A glutamate stood out in this site, a negative charge set just after two leucines on a surface rich in aromatic and aliphatic side chains. It belonged to general odorant-binding protein 83a from Agrilus, the target of a 72-residue minibinder made of two helices and a connecting loop. Every structure and every shift in binding described here was computed, and none was measured.

Target sequence: MTTVTYFVAAVLLFCYYTNTNALLENYPPPEVLEYLKPYHTICTEKIGVSDDEVKNYKIEDNSEKMMCYMRCLGLESKWLTPDNKLQIDYIMETRLDSIADLVKNIVDNCKDVPDGTHECEKAYNLHKCAAKIEPERWFLP

Starting binder: SLEAMLRIVQGMLATVEEKIRRLREQLAVYQSSGYVKDEKIEAVQELIRQLEGLADFKRDFIEMLEEEIAAQ

A model of the two together, with the target as the first chain:
């Protein structure tokens, strides 16, 4: 009776623990947020977007302002050139180890998104593709 | 044995306590960043509360085991 009671209690303690969501516990890594913070700061000021607009952003929003915010992020990080070329070798060389698989998956699947007609549209198309390929890990910094 | 069970639960408690510590550090960075969604912050806070409850339960269970062992 007592031994069975302790075993059942131990199993319940273990099962209760293992129901947690791994992405909730580990993502985004703080080092990624610190890396992106300078670009966020520069581009919110340059484009005139608030922190609330960024964190509440929905990928269906294709307004010129939000598309150009995304282009600003690409330009400041050097992921994009001024003529909208994705700098793949630079991206792969400079990516943080903690998200290396994420970045590779995005580059491999999204490098050929259309340029669009608006100057900022390719940046939006890249982010829209990333959100489709990585729906649980993509966020707008 | 009671002693073996005590060691197992003590190890589980240590694991939970370390996870709480890491989540509190993570939460602090999320709150200071300015661009982590409120829903994400709230979900991490709720997870911490749940884990703290689990740790409290494990501490109570350890105390019970220690009393049983001492009574032998």
């Amino acid at each position: 009776m007592t031994t069975v009671t302790y075993f059942v209690a131990a199993v319940l303690l273990f099962c209760y623990y293992t129901n947690t969501n791994a992405l909730l516990e580990n993502y985004p890594p703080p080092e990624v947020l610190e890396y992106l913070k300078p670009y966020h700061t520069i581009c919110t000021e340059k484009i005139g977007v608030s922190d609330d607009e960024v964190k509440n952003y929905k990928i269906e929003d294709n307004s010129e302002k939000m598309m150009c915010y995304m282009r600003c992020l690409g330009l400041e990080s050097k992921w994009l050139t001024p003529d909208n070329k994705l700098q793949i070798d630079y991206i792969m060389e400079t990516r943080l180890d903690s998200i290396a698989d994420l970045v590779k998956n995005i580059v491999d699947n999204c490098k050929d998104v259309p340029d669009g007609t608006h100057e900022c549209e390719k940046a939006y198309n890249l982010h829209k593709c990333a959100a489709k390929i990585e729906p649980e890990r993509w966020f707008l910094p | 044995s009671l002693e073996a069970m005590l060691r197992i639960v003590q190890g589980m408690l240590a694991t939970v306590e370390e996870k709480i510590r890491r989540l509190r550090e993570q939460l602090a960075v999320y709150q200071s960043s300015g661009y982590v969604k409120d829903e994400k912050i709230e979900a991490v806070q709720e997870l911490i509360r749940q884990l703290e409850g689990l740790a409290d339960f494990k501490r109570d269970f350890i105390e019970m085991l220690e009393e049983e062992i001492a009574a032998q």

In the starting model that glutamate, E25, lay against both binder helices, while the loop rested near L33, H40 and the target's C-terminus. Names like these refer to the target unless I call them the binder's. Each design was built on the current lead, initially the starting binder, and compared with it.

The first design changed V to I at position 44, in the second helix, where the valine only grazed L24. The binder bearing isoleucine was predicted to stick about as well as the current lead, and the change was not kept. Isoleucine did settle against L24, but the binder's L47 lost its contact there, so one hydrophobic contact may simply have replaced another.

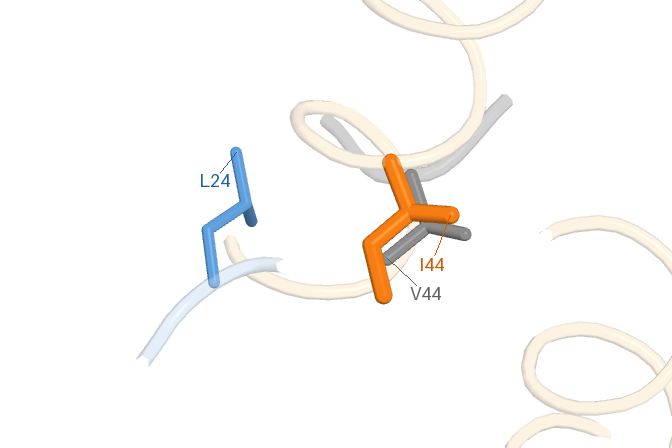
V to I at position 44 beside target L24, with the old side chain gray, the new one orange and target residues blue. Here and below, any dashes link polar atoms that lie close in one sampled model; some don't hold up in repeat predictions, and the text doesn't count them.

The next design combined M to F at position 5, K to H at 19, S to K at 32 and L to N at 54. Of the old residues, only the lysine was well engaged, in a salt bridge from the first helix to E25. Together the changes made no clear difference to predicted binding, and they were dropped. Histidine hydrogen-bonded to Y17 and E25, phenylalanine reached Y6 and asparagine met Y16, gains that perhaps just offset the lost salt bridge.

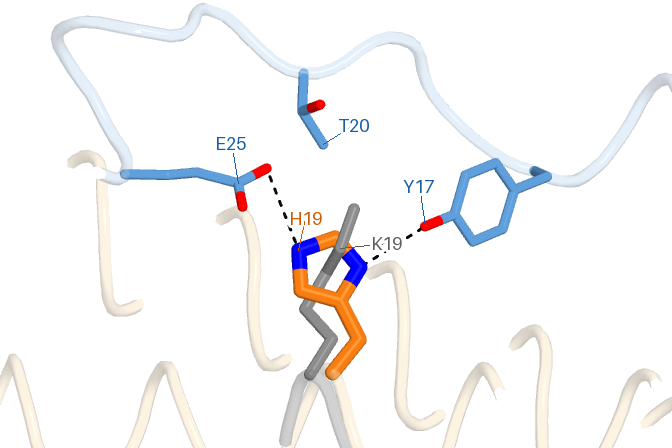
K to H at position 19, with target Y17, T20 and E25.

L to Y at position 47 replaced a second-helix leucine lying against T20, L24 and E25. Once it was made, the modelled interaction was about as strong as before, so the leucine stayed. Tyrosine touched N21, L24 and E25 and hydrogen-bonded to the glutamate, but the binder's K40 came off L24, which suggested an even trade.

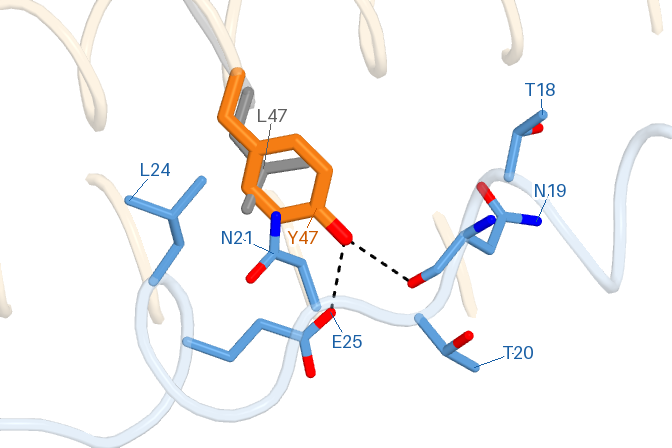
L to Y at position 47, with target residues including T20, N21, L24 and E25.

Y to M at position 35 came with L to F at position 51. The loop tyrosine had sat among L33, K37, H40, F139 and P141, hydrogen-bonded to the L33 backbone, while the second-helix leucine had no lasting contact. With both changes, the binder ranked above the current lead in the predictions, and it took over that role. Methionine gave up the hydrogen bond but kept those neighbours and added L36, as a flexible chain fitting a largely nonpolar pocket might. Phenylalanine found Y17, and the first helix gained contacts with F7 and F14. Either change could have been responsible.

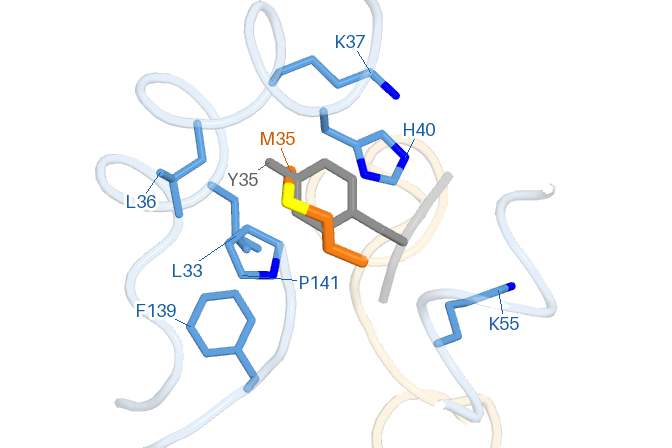
Y to M at position 35, among target L33, L36, K37, H40, F139 and P141.

Then came L to R at position 47, where the leucine now touched N21 and L24. The binder bearing arginine was predicted to hold the target better, and it became the current lead. The pose shifted: arginine formed a salt bridge with E25, the binder's K40 gained a hydrogen bond to the L24 backbone, and the first helix let go of F7. Since tyrosine had earlier reached E25 without benefit, the positive charge was the likely advantage.

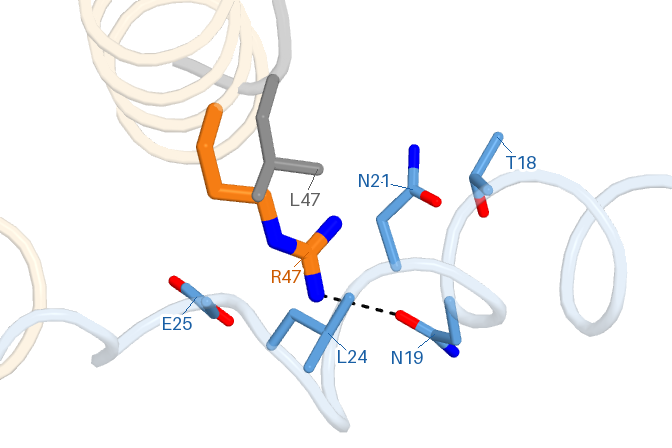
L to R at position 47, with target T18, N19, N21, L24 and E25.

V to Y at position 29 altered a residue late in the first helix that rested on P30, L33 and E34. This was predicted to impair binding severely, and valine was retained. Tyrosine kept the same neighbours and even hydrogen-bonded to the E34 backbone, but the pose moved, taking the binder's Q26 off P30 and its S33 off L33. The ring may have been too bulky to fit without displacing the helix.

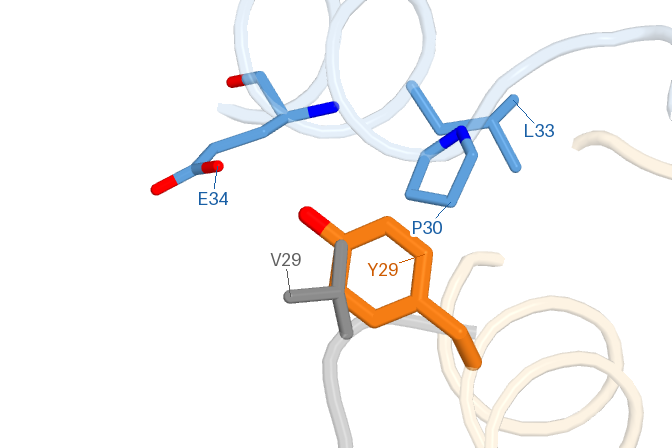
V to Y at position 29, with target P30, L33 and E34.

D to W at position 38, at the start of the second helix, replaced an aspartate paired with K55. Once it was made, the computed interaction was undermined, and the design was set aside. Tryptophan only brushed K55 and N56, and binder positions 26 and 29 lost contacts. In this setting, a salt bridge had apparently been surrendered for very little packing.

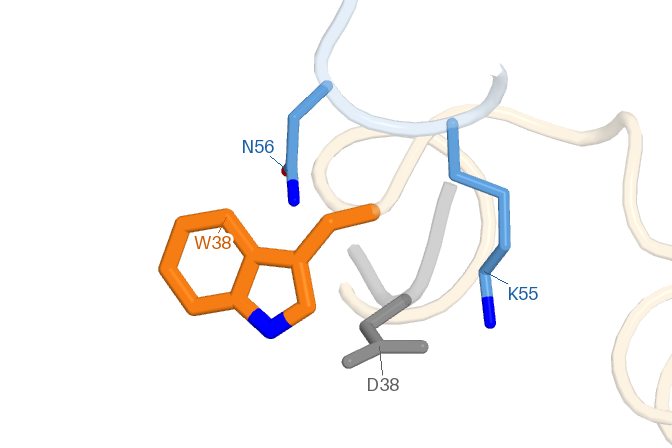
D to W at position 38, near target K55 and N56.

S to A at position 32 was paired with F to L at position 51. The serine hydrogen-bonded through its backbone to target K37, and the phenylalanine had no persistent contact in the current lead. With these changes, the binder was predicted to rank lower, so neither was kept. Alanine preserved the backbone bond, leucine made no stable contact, and the binder's V29 slipped off E34. The contacts did not really explain the decline.

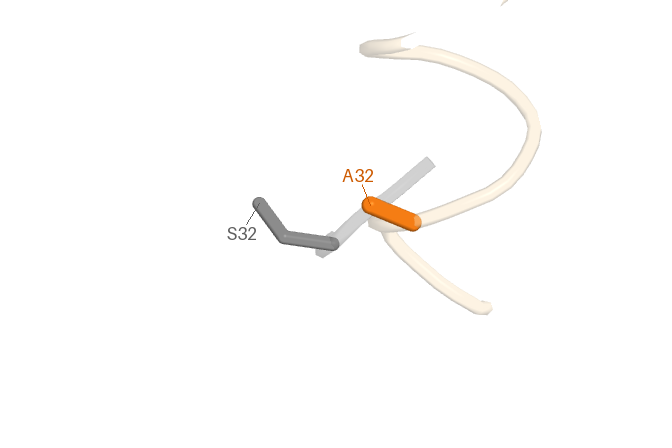
S to A at position 32, with no target residue near enough to be drawn.

Another design joined Y to F at position 30 with M to I at position 35. The first-helix tyrosine lay on P28 and L33 and hydrogen-bonded to the backbones of Y27 and P28, while the methionine filled the pocket by H40. The binder bearing both was predicted to stick far worse than the current lead and was discarded. It could not be placed reliably on the target, leaving no new contacts to read. The missing hydroxyl, a poor fit of branched isoleucine, or both might have been to blame.

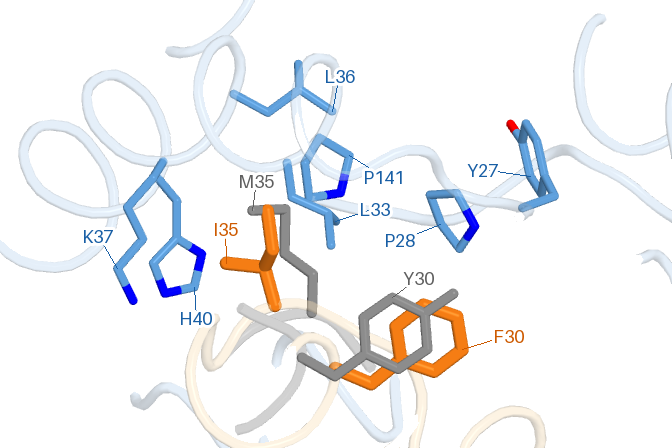
M to I at position 35 and Y to F at position 30, with target residues including Y27, P28, L33, L36 and H40.

K to L at position 58 changed a second-helix lysine that had no regular partner on the target. It was predicted to improve binding, and this design became the current lead. Leucine itself only skimmed A10, but the binder's M5, I8 and V9 all regained contact with F7. I suspect that removing a charge beside the target's hydrophobic N-terminal helix let the two surfaces close up.

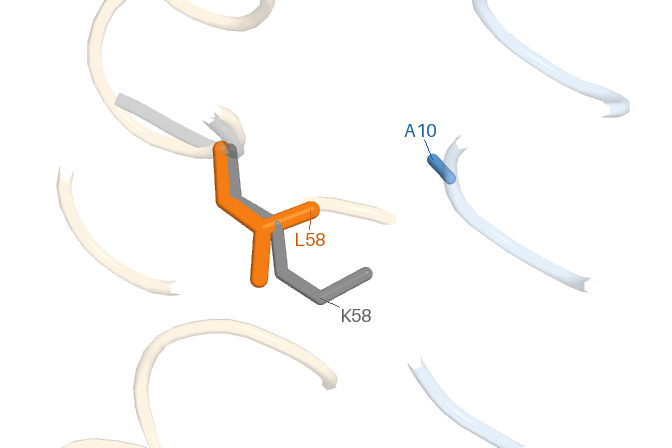
K to L at position 58 near target A10, with the old binder laid onto the new pose.

On this background, D to W at position 38 again replaced the aspartate bridged to K55. Once it was made, the predicted interaction was preserved at about the same strength, and the current lead stood. This time tryptophan lay against K55, and their backbones hydrogen-bonded. The binder's Q26 moved from P30 to L24 and E25, while its V29 lost contacts. The better-seated ring seemed to repay the lost salt bridge, but no more.

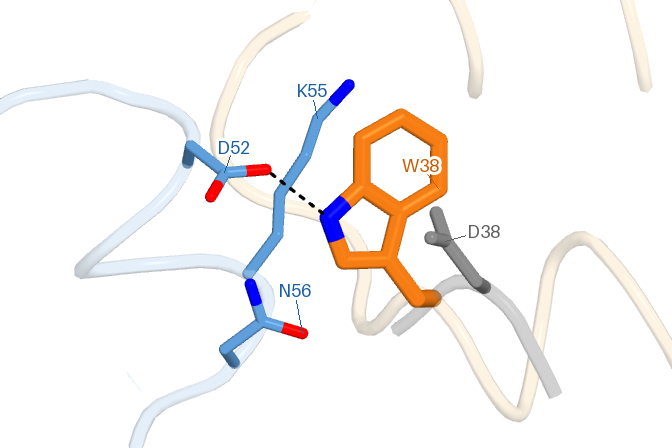
D to W at position 38, with target D52, K55 and N56.

D to W at position 38 was next combined with F to L at position 61, replacing both the partner of K55 and a second-helix ring that touched Y6, F7 and A10. With the pair, the binder was predicted to rank alongside the current lead, which stayed in place. Tryptophan again leaned on K55, and the binder's K37 reached the W138 backbone, but leucine held only Y6. Gains near the loop may have balanced losses elsewhere.

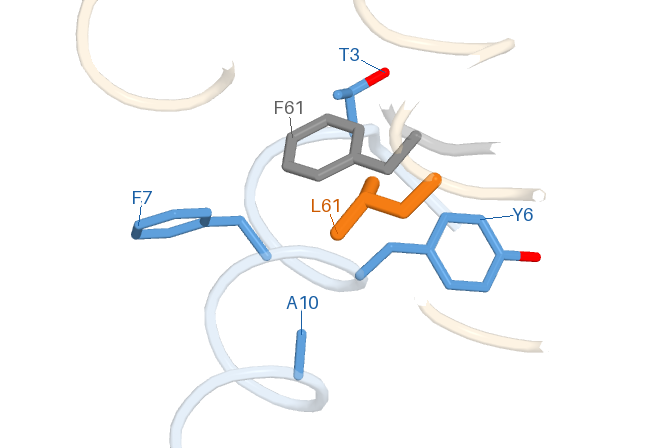
F to L at position 61, with target T3, Y6, F7 and A10.

The following design made D to W at position 38, E to R at 42, L to M at 58 and F to L at 61. The aspartate had paired with K55, the glutamate had no steady partner, the leucine skimmed A10, and the phenylalanine touched Y6, F7 and A10. The binder bearing all four was predicted to stick better, and all were carried into the current lead. Tryptophan held K55 and hydrogen-bonded to D52, methionine reached F14, and leucine touched Y6 and F7. Only positions 42 and 58 distinguished this from the previous design. Methionine's longer reach offered the more visible explanation, although an indirect effect of the arginine, which found no partner, could not be excluded.

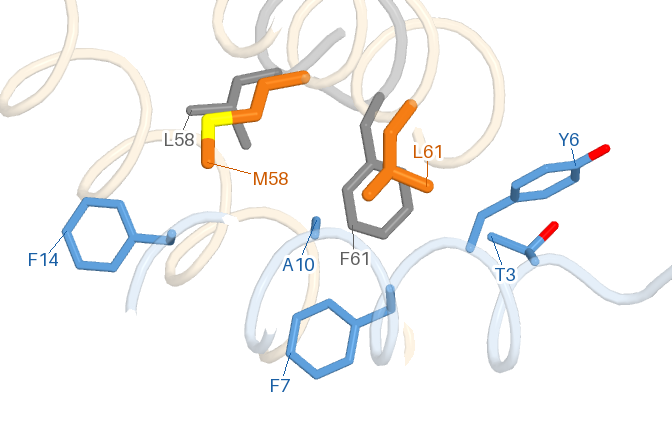
F to L at position 61 and L to M at position 58, with target T3, Y6, F7, A10 and F14.

M to F at position 12 then came with Q to M at 31, K to L at 37 and R to H at 47. The methionine had rested on A10, V11 and F14, the glutamine grazed K55, and the lysine held W138 and F139. The arginine bridged to E25, touched L24 and bonded to the Y17 and N19 backbones. The set was predicted to impair binding greatly and was rejected. Histidine touched only N21, phenylalanine lost A10, and positions 31 and 37 engaged K55. Losing the arginine's network was a plausible cause, though it was not isolated.

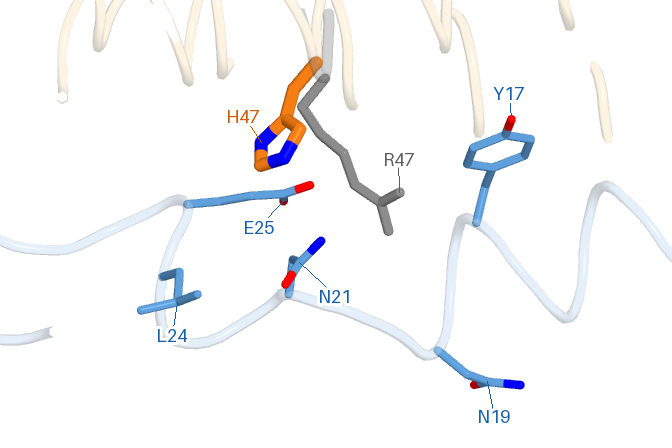
R to H at position 47, with target Y17, N19, N21, L24 and E25.

Y to F at position 30 was then made alone, removing the hydroxyl from the tyrosine bonded to the Y27 and P28 backbones. The modelled interaction held at about the current lead's level, and tyrosine stayed. Phenylalanine lay against Y27, P28 and L33, so the ring appeared to matter more than its hydrogen bonds. That cast suspicion on isoleucine at position 35 in the earlier pairing, although the background had since changed.

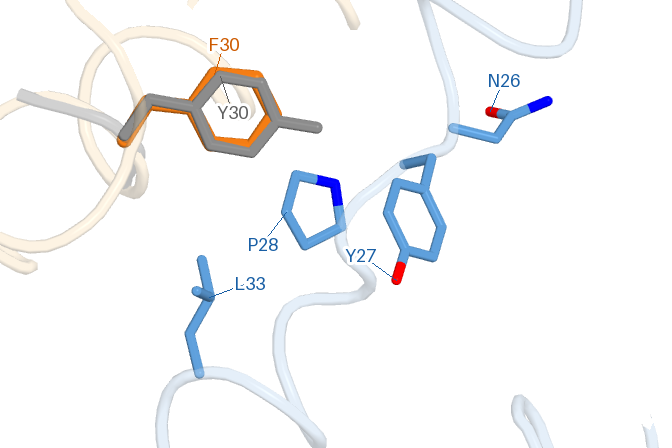
Y to F at position 30, with target N26, Y27, P28 and L33.

L to Y at position 61 replaced the leucine resting on Y6 and F7. With tyrosine, the binder ranked below the current lead in the predictions, and the change was dropped. The new residue kept both neighbours and hydrogen-bonded to the T3 backbone, but the binder's L65 and E68 lost their packing against T3. Phenylalanine had been tolerated here, so the hydroxyl may have been more disruptive than the ring.

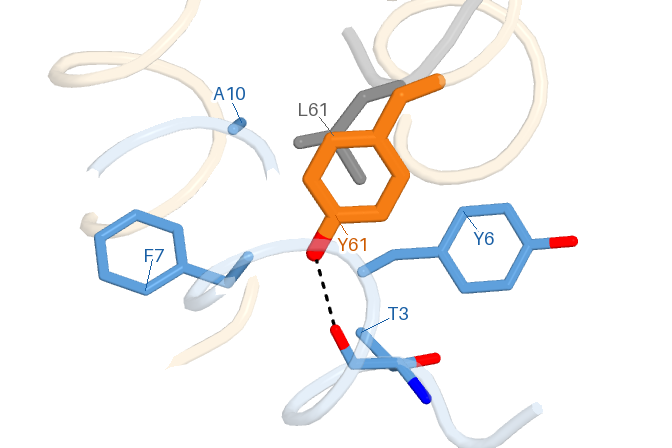
L to Y at position 61, with target T3, Y6, F7 and A10.

K to F at position 37 changed the loop lysine that bonded to the W138 backbone and leaned on F139. This left computed binding much as it was, and it was not adopted. The ring nestled among K55, W138, F139 and L140, but the bond to W138 disappeared, as did one from the binder's K40 to L24. Added packing seemed only to compensate for lost polar contacts.

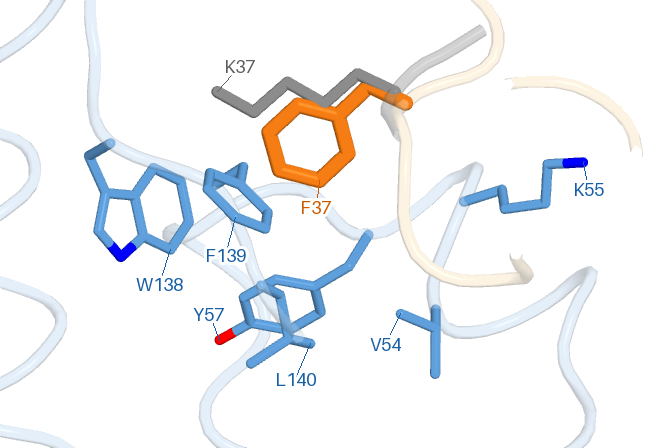
K to F at position 37, with target residues including K55, W138, F139 and L140.

M to S at position 12 was combined with Y to E at 30, L to N at 61 and L to M at 65. The methionine had covered A10, V11 and F14, the tyrosine P28 and L33, the first leucine Y6 and F7, and the second T3. The binder bearing these changes was expected to stick less well than the current lead and was not kept. Serine retained only F14, glutamate hardly reached Y27 and P28, asparagine touched Y6 and bonded to the T3 and F7 backbones, and methionine stayed on T3. Polar side chains presumably covered these nonpolar patches poorly, though their separate effects were unknown.

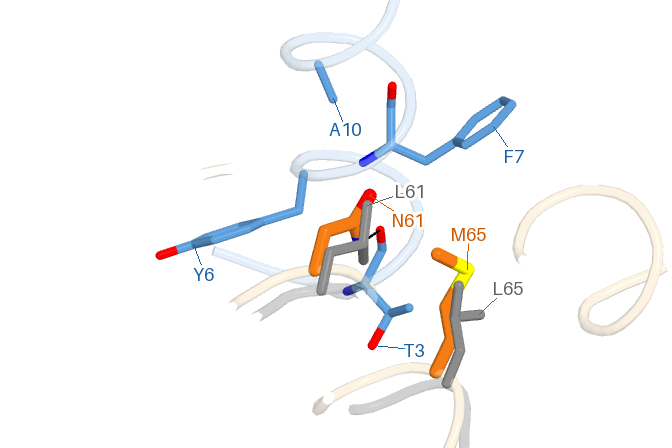
L to N at position 61 and L to M at position 65, with target T3, Y6, F7 and A10.

T to V at position 15 came with L to A at position 54. The threonine met F14 from the first helix, and the leucine met L13 and Y17 from the second. Together the changes were predicted to weaken binding sharply, and the current lead was retained. Valine still touched F14, whereas alanine kept Y17 but lost L13. A gap left by the shorter side chain was a reasonable explanation, but the valine might also have contributed.

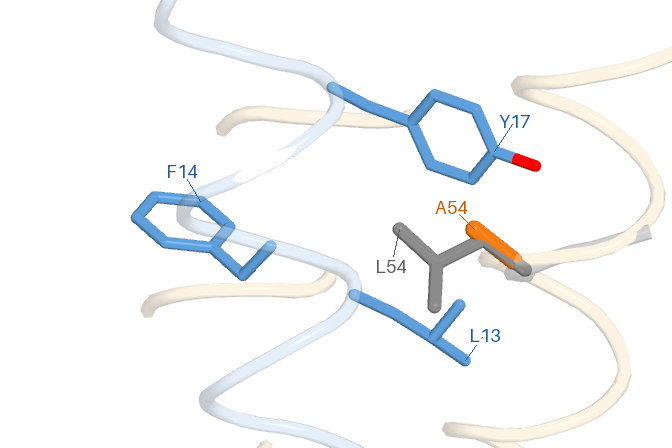
L to A at position 54, with target L13, F14 and Y17.

The best design overall was therefore the one that introduced methionine at position 58. Relative to the start it carried Y to M at position 35, D to W at 38, E to R at 42, L to R at 47, L to F at 51, K to M at 58 and F to L at 61. It was predicted to bind far better than the starting design, with a confidently modelled interface.

Final binder: SLEAMLRIVQGMLATVEEKIRRLREQLAVYQSSGMVKWEKIRAVQERIRQFEGLADFMRDLIEMLEEEIAAQ

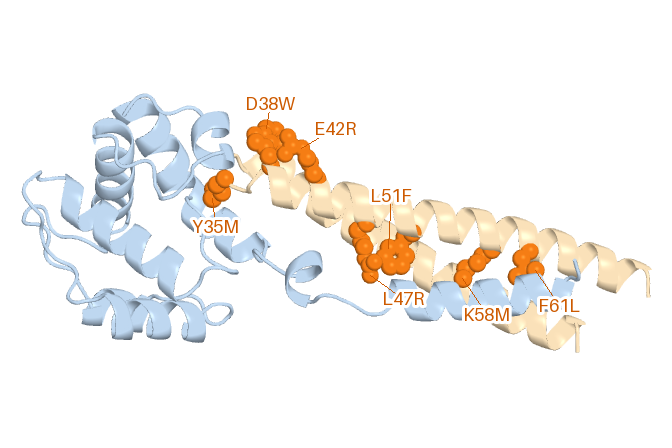
The whole final complex, with the target pale blue, the binder pale orange and side chains that differ from the start as orange spheres.

Taken together, the predictions favored a binder with hydrophobic contacts on either side of a charged centre. At the centre, E25 was best served by arginine at position 47, alongside lysine at 19, while glutamine at 26 and lysine at 40 bonded to the nearby target backbone. Along the target's N-terminal helix, from Y6 to Y17, the favored face was nonpolar, with methionine at 12, phenylalanine at 51 and 57, leucine at 54 and 61, and leucine or methionine in place of lysine at 58. Around the loop, the models favored an aromatic ring at 30 against P28 and L33, a compact valine at 29, and methionine at 35 in the pocket by H40. Position 37 accepted lysine or phenylalanine, and tryptophan at 38 was tolerated where it could lie against K55.

The predictions argued most directly against tyrosine at 29 or 61, where a new hydrogen bond came at the expense of neighbouring contacts. Less certainly, because the changes came in groups, they argued against isoleucine at 35, histidine at 47, alanine at 54, and small polar or acidic side chains at 12, 30 and 61.